Mutating a minibinder against a Klebsiella S24 peptidase

The target was an S24 family peptidase from Klebsiella pneumoniae, possibly a single domain of the protein.

Target sequence: MRADGEDDKKPSHINHDVFRVDILDLAVSAGPGIVNQEFVEILRSVEYAPAEARHMFDGRKAESIRIINVRGDSMSGTIEPGDLLFVDISVKSFDGDGIYAFLYDDTAHVKRLQKMKDKLLVISDNKSYAPWDPIEKEEMNRVLVFGKVIGSMPQTYRKHG

Its site consisted largely of strands bearing nonpolar side chains, among them Ile68, Leu103, Leu144 and Phe146, alongside the charged Arg66, Arg71, Lys92 and Asp106. The binder had 88 residues and three helices.

Starting binder: MDEFSEEEFEKKMVKAVLRFAKKQKKKLKKEKKSKKKKKKIKLPKEKVDKKIEMAQEIEKSIEDEDANPEEVVTILEKAIDILLLLVV

The two are predicted to dock like this:
């Protein structure tokens, strides 16, 4: 893709002191979040200090990062339901072993992908899920990667009064 | 390993994403017709209907013959946002 990669119309998300990333949810959320899209709601924004952002995001642009709440448990042991999941949506293909967001057979998944010779392994870290048959070379184009998970953050709130 | 230009690959990916959204729409219509027993909370239905509307708007934008590469990238990002919120 050779789009005009210049983002001269978008404000920079990295402006000397802050790195801002939005947490997305569907517009039906009843929380105090700010709704600025017709169908996708920004639940809240999180700003990171530059040193923290370098550690967490390895120089990625803020525009490439999406944060969502984890709903499924297929990666339990690594990523738990309720965690915040940080996804680099500029990653559009397999670029090495890791955890990816991808479409397969009309279903969106977050799973561990591992290349083994001419096969792609799809691994649920929750072992109660049945293993996938490896995806053979001739079927790899059925895996449409739309993001790479770069991190997750547990969230636990305990009310004390 | 793609023989397509990057622009053509992105368009194919967005169309596959929208086909997924359309399939979710069909599943929800069948569930709505097959069950009328207990009243579900309205939020899940409204949430699904909004996803369907968004997917339809994105599909119309992709089929526009005057789309340029910048518009395709914007459409792709919107489709990805929808898919991220549908991950199980």
């Amino acid at each position: 893709m050779r789009a005009d990669g210049e983002d001269d119309k978008k404000p920079s998300h990295i402006n000397h002191d802050v790195f801002r990333v939005d947490i997305l949810d569907l517009a039906v959320s009843a929380g105090p979040g700010i709704v600025n899209q017709e169908f996708v709601e920004i639940l809240r924004s999180v700003e990171y200090a530059p040193a923290e952002a370098r550690h967490m995001f390895d120089g990625r642009k803020a525009e490439s990062i999406r944060i969502i709440n984890v709903r499924g448990d297929s990666m339990s042991g690594t990523i738990e339901p309720g965690d915040l999941l940080f996804v680099d949506i500029s990653v559009k293909s397999f670029d090495g072993d890791g955890i990816y967001a991808f479409l397969y057979d009309d279903t969106a998944h977050v799973k561990r992908l591992q290349k083994m010779k001419d096969k792609l392994l799809v691994i649920s870290d929750n072992k109660s899920y049945a293993p996938w048959d490896p995806i053979e070379k001739e079927e790899m184009n059925r895996v449409l990667v739309f993001g790479k998970v770069i991190g997750s953050m547990p969230q636990t709130y305990r009310k004390h009064g | 390993m793609d023989e397509f230009s990057e622009e053509e690959f992105e368009k194919k990916m967005v169309k596959a994403v929208l086909r997924f959204a359309k399939k979710q729409k069909k599943k929800l219509k069948k569930e709505k017709k097959s069950k009328k027993k207990k009243k579900k909370i309205k939020l899940p239905k409204e949430k699904v209907d909004k996803k369907i509307e968004m997917a339809q708007e994105i599909e119309k934008s992709i089929e526009d013959e005057d789309a340029n590469p910048e518009e395709v990238v914007t459409i792709l990002e919107k489709a990805i946002d929808i898919l991220l919120l549908l991950v199980v």

All structures and mutational effects here came from computational prediction, not measurement. Each variant was compared with its parent, the best design up to that point.

Variant 1. The predicted effect of E6L with K51Y was an increase in binding. On binder helix 2, Lys51 had lain against target Leu26, whereas tyrosine met target Phe39, plausibly a favorable aromatic pairing. Position 6 made no lasting contact. Both mutations were kept.

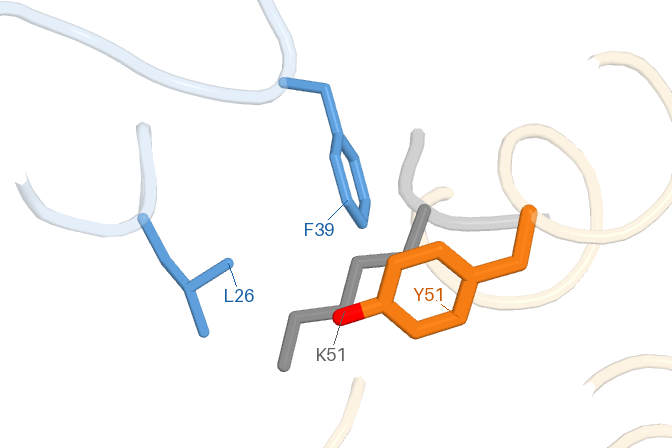
K51Y near target Leu26 and Phe39, with the old side chain gray, the new one orange and target residues blue. Each close-up shows one of several predicted models, with close polar atoms joined by dashes; the text follows the consensus of the predictions, so the two can differ.

Variant 2. For this binder, L76E with E77Q was predicted to be binding-neutral. On binder helix 3, Glu76 formed a salt bridge with target Lys92, which leucine had only grazed, while Gln77 gave up one with target Arg66. The exchange may have evened out. The parent stayed.

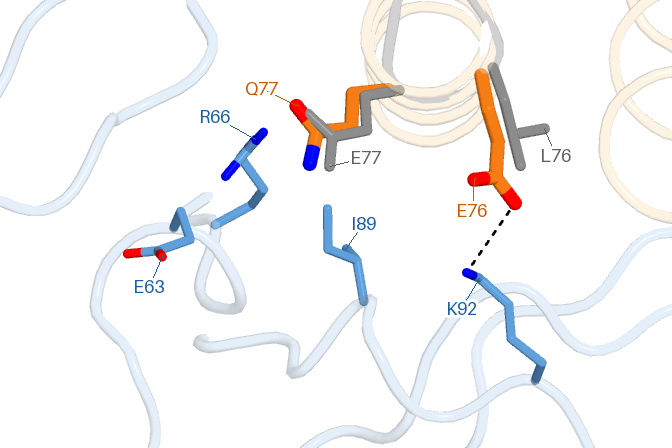
L76E and E77Q with target Glu63, Arg66, Ile89 and Lys92.

Variant 3. The D81W/L86R variant was predicted to bind worse and could not be placed reliably. Binder Asp81 had touched target Leu24 and paired with Arg66, a charge interaction tryptophan cannot reproduce. Binder Leu86 had only brushed target Ala108. Both mutations were dropped.

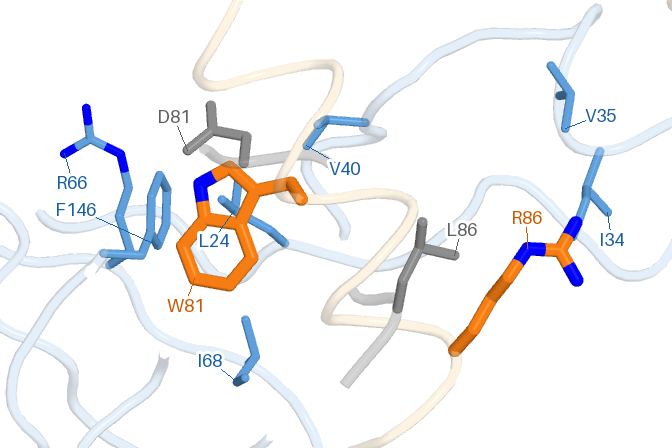
D81W and L86R with target residues including Leu24, Arg66 and Ile68.

Variant 4. D81N with V88K brought essentially no change in predicted binding. Binder Asn81 replaced the salt bridge to target Arg66 with a hydrogen bond. In a shifted pose, the binder's terminal Lys88 kept valine's backbone bond to target Ala108 and added others to Val110 and Lys111. The parent was retained.

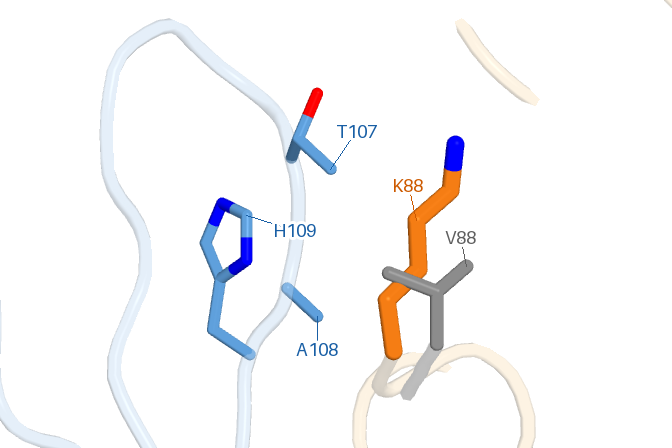
V88K beside target Thr107, Ala108 and His109.

Variant 5. Together, F4M, Y51L and L84F were predicted to hinder binding, and left the pose uncertain. Binder Leu84 had nestled among target Arg66, Ile68, Val87 and Phe146, where phenylalanine may be too bulky. Losing the binder's Tyr51 ring could also have mattered, while its Phe4 had lacked a stable partner. None was kept.

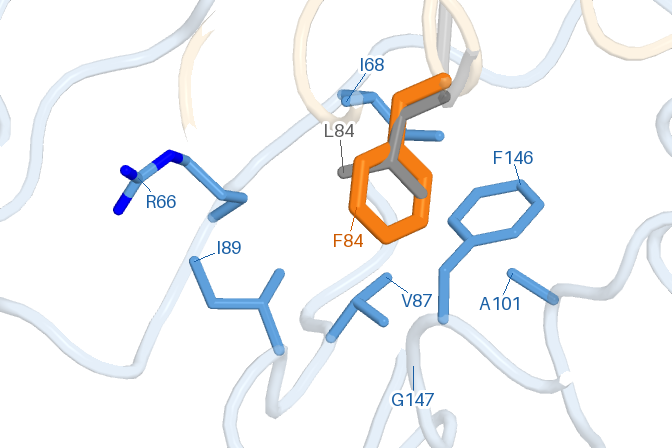
L84F among target residues including Arg66, Ile68, Val87 and Phe146.

Variant 6. The E3Y/I75L/L85I variant was predicted to bind better and became the parent. Of these binder positions, only 85 consistently touched the target. Isoleucine kept target Leu24 and Asp25, left Leu26, Val40 and Ile68, and gained a backbone hydrogen bond to Arg71. Binder Ile41 also bonded to that arginine's backbone, so better backbone pairing may have contributed.

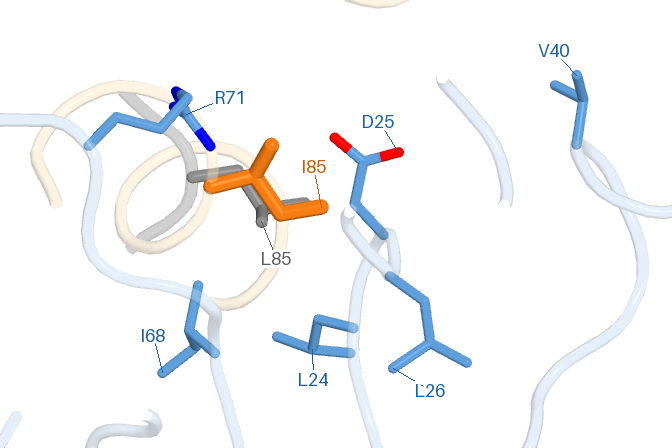
L85I with target Leu24, Asp25, Leu26, Val40, Ile68 and Arg71.

Variant 7. For K23G with D81L, computed binding decreased. Binder Leu81 still touched target Leu24 and Arg66 but lost the salt bridge, and the pose moved. Since asparagine had been tolerated, Arg66 probably favors a polar partner. However, Gly23 also removed a faint contact with target Thr107 and may have loosened binder helix 1. Neither was kept.

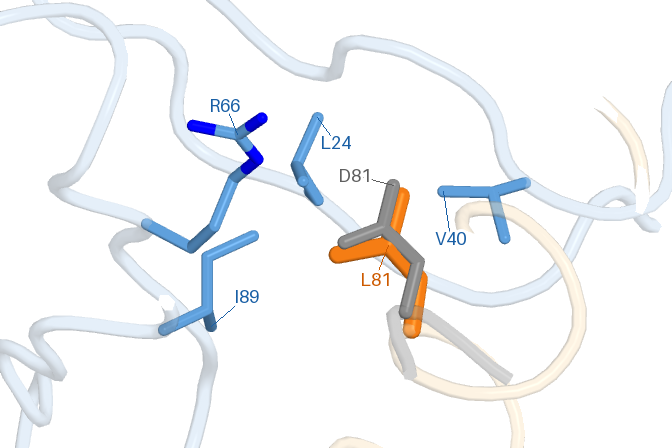
D81L with target Leu24, Val40, Arg66 and Ile89.

Variant 8. R19H with L84I hindered binding in the prediction and was discarded. On binder helix 1, His19 lost arginine's salt bridge to target Asp106. Binder Ile84 retained target Ile68, Val87 and Phe146 but not Leu24 or Arg66, perhaps because it branches closer to the backbone. Either loss could explain the result.

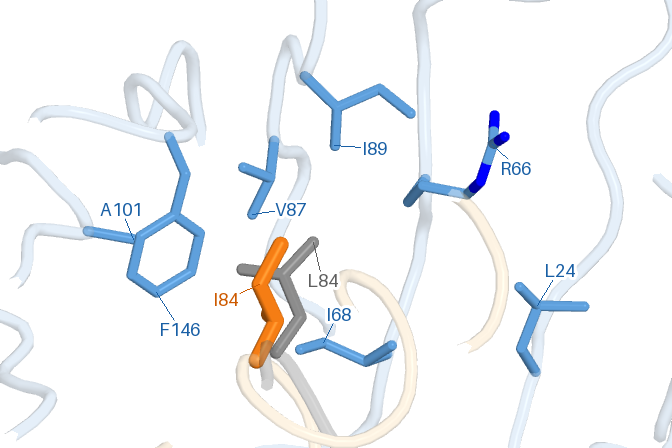
L84I among target residues including Leu24, Arg66, Ile68 and Phe146.

Variant 9. The K23Q/L86I/V88L variant was modelled as a weaker binder. Binder positions 23 and 86 lost marginal contacts, and Leu88 traded target Val70 for Val110. The pose shifted, breaking the backbone bond between binder Ile41 and target Arg71. No single cause stood out, and the parent stayed.

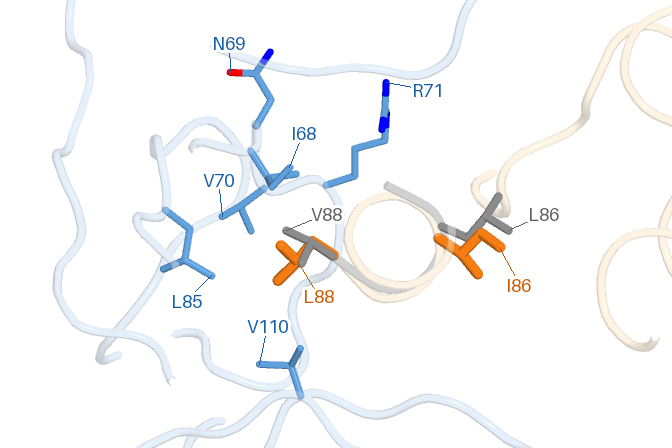
V88L and L86I near target residues including Ile68, Val70, Arg71 and Val110.

Variant 10. With F9Y, K50R and L84E, predicted binding fell sharply, and no dependable pose emerged. Binder Phe9 had touched target Lys92 and Leu144, and Lys50 nothing consistently. The likeliest cause was binder Glu84, since burying a carboxylate among target Ile68, Val87 and Phe146 would be costly. All three were dropped.

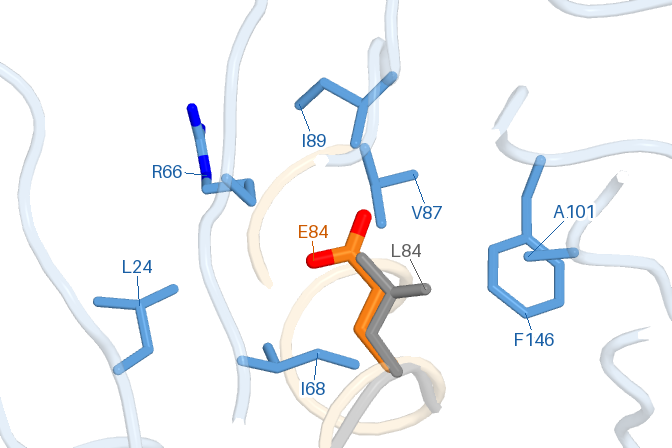
L84E among target residues including Arg66, Ile68, Val87 and Phe146.

Variant 11. K23L, L83R and I85R together were predicted to hinder binding severely, leaving the placement unresolved. Binder Lys23 had been peripheral, but Leu83 had rested on target Phe146, and Ile85 on target Leu24 and Asp25. Two long, charged side chains probably suited this largely nonpolar surface poorly. The parent stayed.

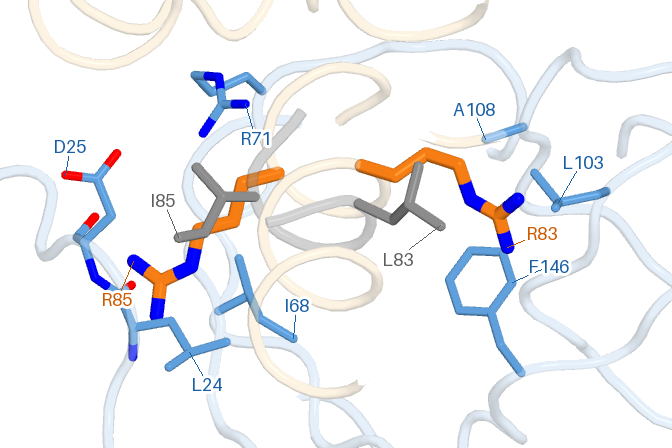
I85R and L83R laid onto the parent's pose, with target residues including Leu24, Asp25 and Phe146.

Variant 12. The K23R/V88I variant was expected to bind about as well as the parent, which was retained. Binder Arg23 skimmed target Thr107 just as lysine had. Binder Ile88 preserved valine's packing and its backbone bonds to target Arg71 and Gly72, adding Val110 without evident benefit.

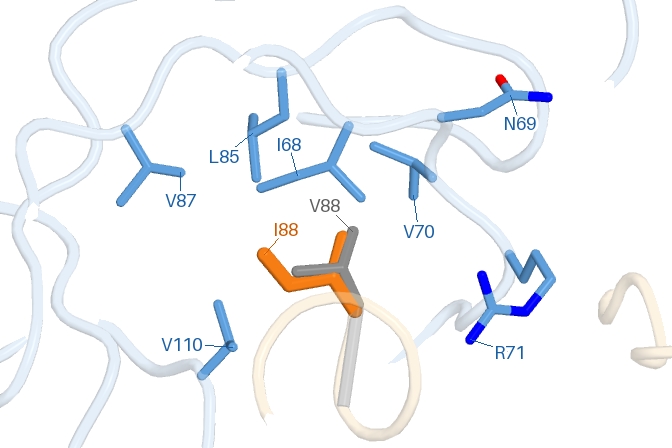
V88I with target residues including Ile68, Val70, Arg71 and Val110.

Variant 13. D81Y with L83K produced a large decrease in predicted binding and no trustworthy pose. Tyrosine removed the binder's salt bridge to target Arg66, while lysine put a charge where leucine had met target Phe146. Both echoed earlier unfavorable variants, and neither was kept.

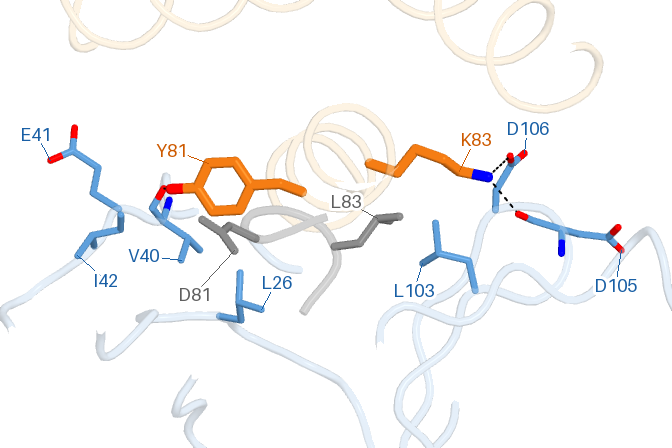
D81Y and L83K with target residues including Leu26, Val40, Leu103 and Asp106.

Variant 14. For this binder, I41V with M54Q was predicted to help binding, and both were carried forward. In a binder loop, Val41 lost isoleucine's contacts with target Arg71 and Pro81, while position 54 had no regular partner before or after. Binder Tyr51 gained a hydrogen bond to target Glu41, but the contacts did not clearly explain the improvement.

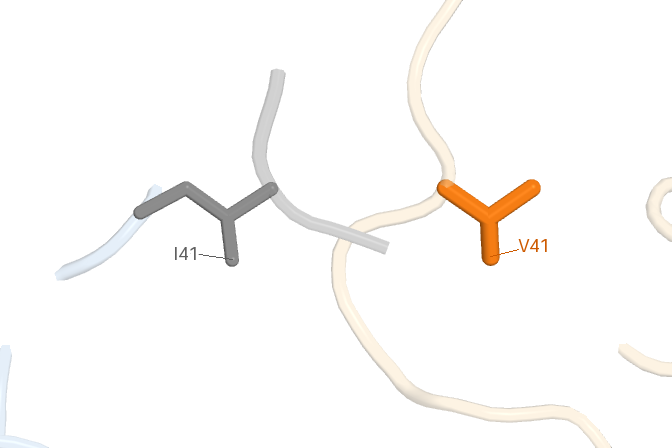
I41V with the parent laid onto the new pose and no target residue close enough to draw.

Variant 15. The K12L/V88Q variant was predicted to bind worse and was set aside. Binder Leu12 scarcely reached target Leu144, against which lysine had packed. Binder Gln88 hydrogen-bonded to the backbone of target Arg71 and Gly72 but lost valine's nonpolar contacts with target Ile68, Val70 and Leu85. Reduced packing at either position may have been responsible.

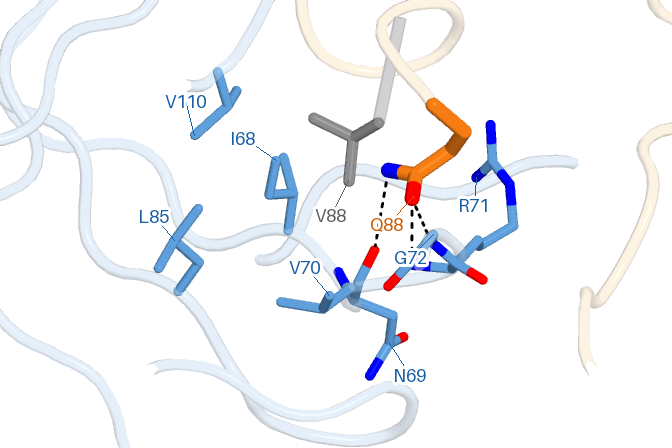
V88Q with target residues including Ile68, Val70, Arg71 and Gly72.

Variant 16. F9Y, E77N and V87M increased predicted binding and entered the parent. Binder Tyr9 kept phenylalanine's contacts and added a hydrogen bond to the backbone of target Val145, as its hydroxyl allows. Binder Met87 left target His109 and Val110 but reached Phe146. These gains may have outweighed binder Asn77 giving up a salt bridge to target Arg66.

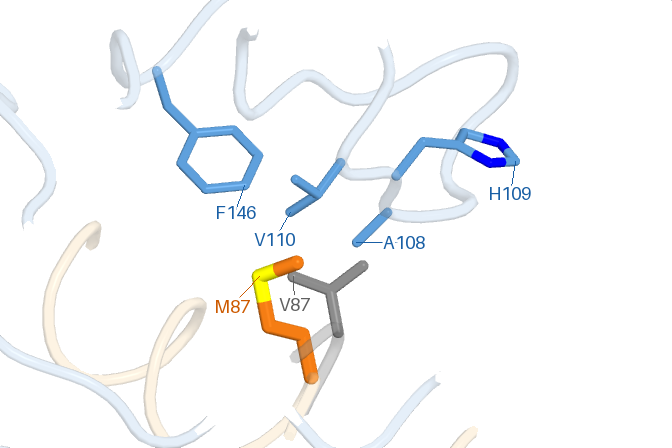
V87M with target Ala108, His109, Val110 and Phe146.

Variant 17. L6Q with L83A was predicted to help binding, and both were kept. Binder position 6 stayed off the interface. Binder Ala83 retained target Phe146 but released Leu103, while binder Phe20 gained target Leu103, Asp106 and Thr107. The smaller side chain may have let helix 1 settle closer.

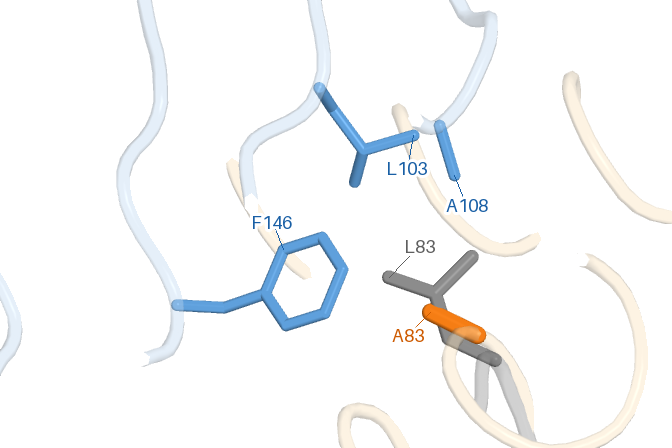
L83A with target Leu103, Ala108 and Phe146.

Variant 18. The A16I/P44F variant was predicted to bind far worse and was discarded. Binder Ile16 touched target Leu103 as alanine had, and Phe44, replacing a loop proline without lasting contacts, reached target Val35 and Phe39. However, the pose shifted, and binder Met13 and Phe20 both lost Leu103. Crowding by isoleucine or a reshaped loop could have displaced them.

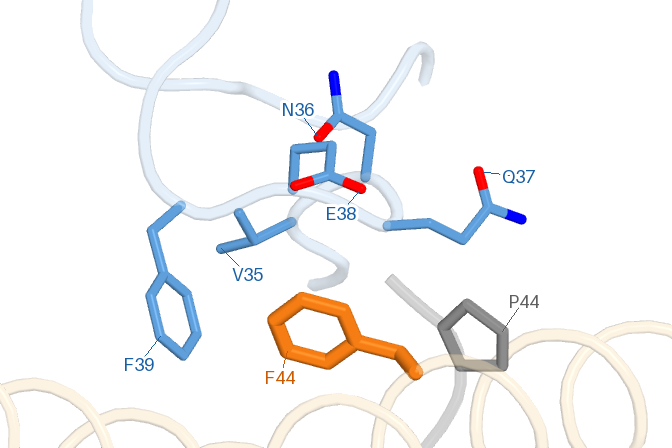
P44F near target residues including Val35 and Phe39, with the parent laid onto the new pose.

Variant 17 was the best design overall, with a confidently modelled interface and far better predicted binding than the start. It carried E3Y, L6Q, F9Y, I41V, K51Y, M54Q, I75L, E77N, L83A, L85I and V87M.

Final binder: MDYFSQEEYEKKMVKAVLRFAKKQKKKLKKEKKSKKKKKKVKLPKEKVDKYIEQAQEIEKSIEDEDANPEEVVTLLNKAIDIALILMV

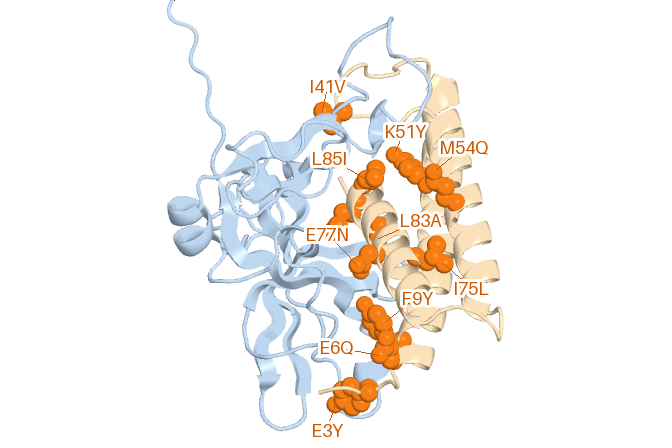
The final complex, with the target pale blue, the binder pale orange and side chains that differ from the start as orange spheres.

For this target, the predictions favored nonpolar packing from two binder helices, edged by polar contacts. On helix 3, Ile80, Ala83, Leu84 and Met87 gathered around target Phe146, with Leu84 also touching target Ile68, and Ile85 covering target Leu24. On helix 1, Met13, Ala16 and Phe20 shared target Leu103. The favored polar partners were binder Asp81 (or asparagine) for target Arg66, binder Arg19 for target Asp106, and binder Tyr9 for the backbone of target Val145. Valine or isoleucine suited binder position 88.

Because mutations came in groups, the cautions remain inferences. The predictions disfavored charge at binder positions 83 to 85, replacing Leu84 even with isoleucine, aromatic or nonpolar residues at 81, and possibly added bulk at 16.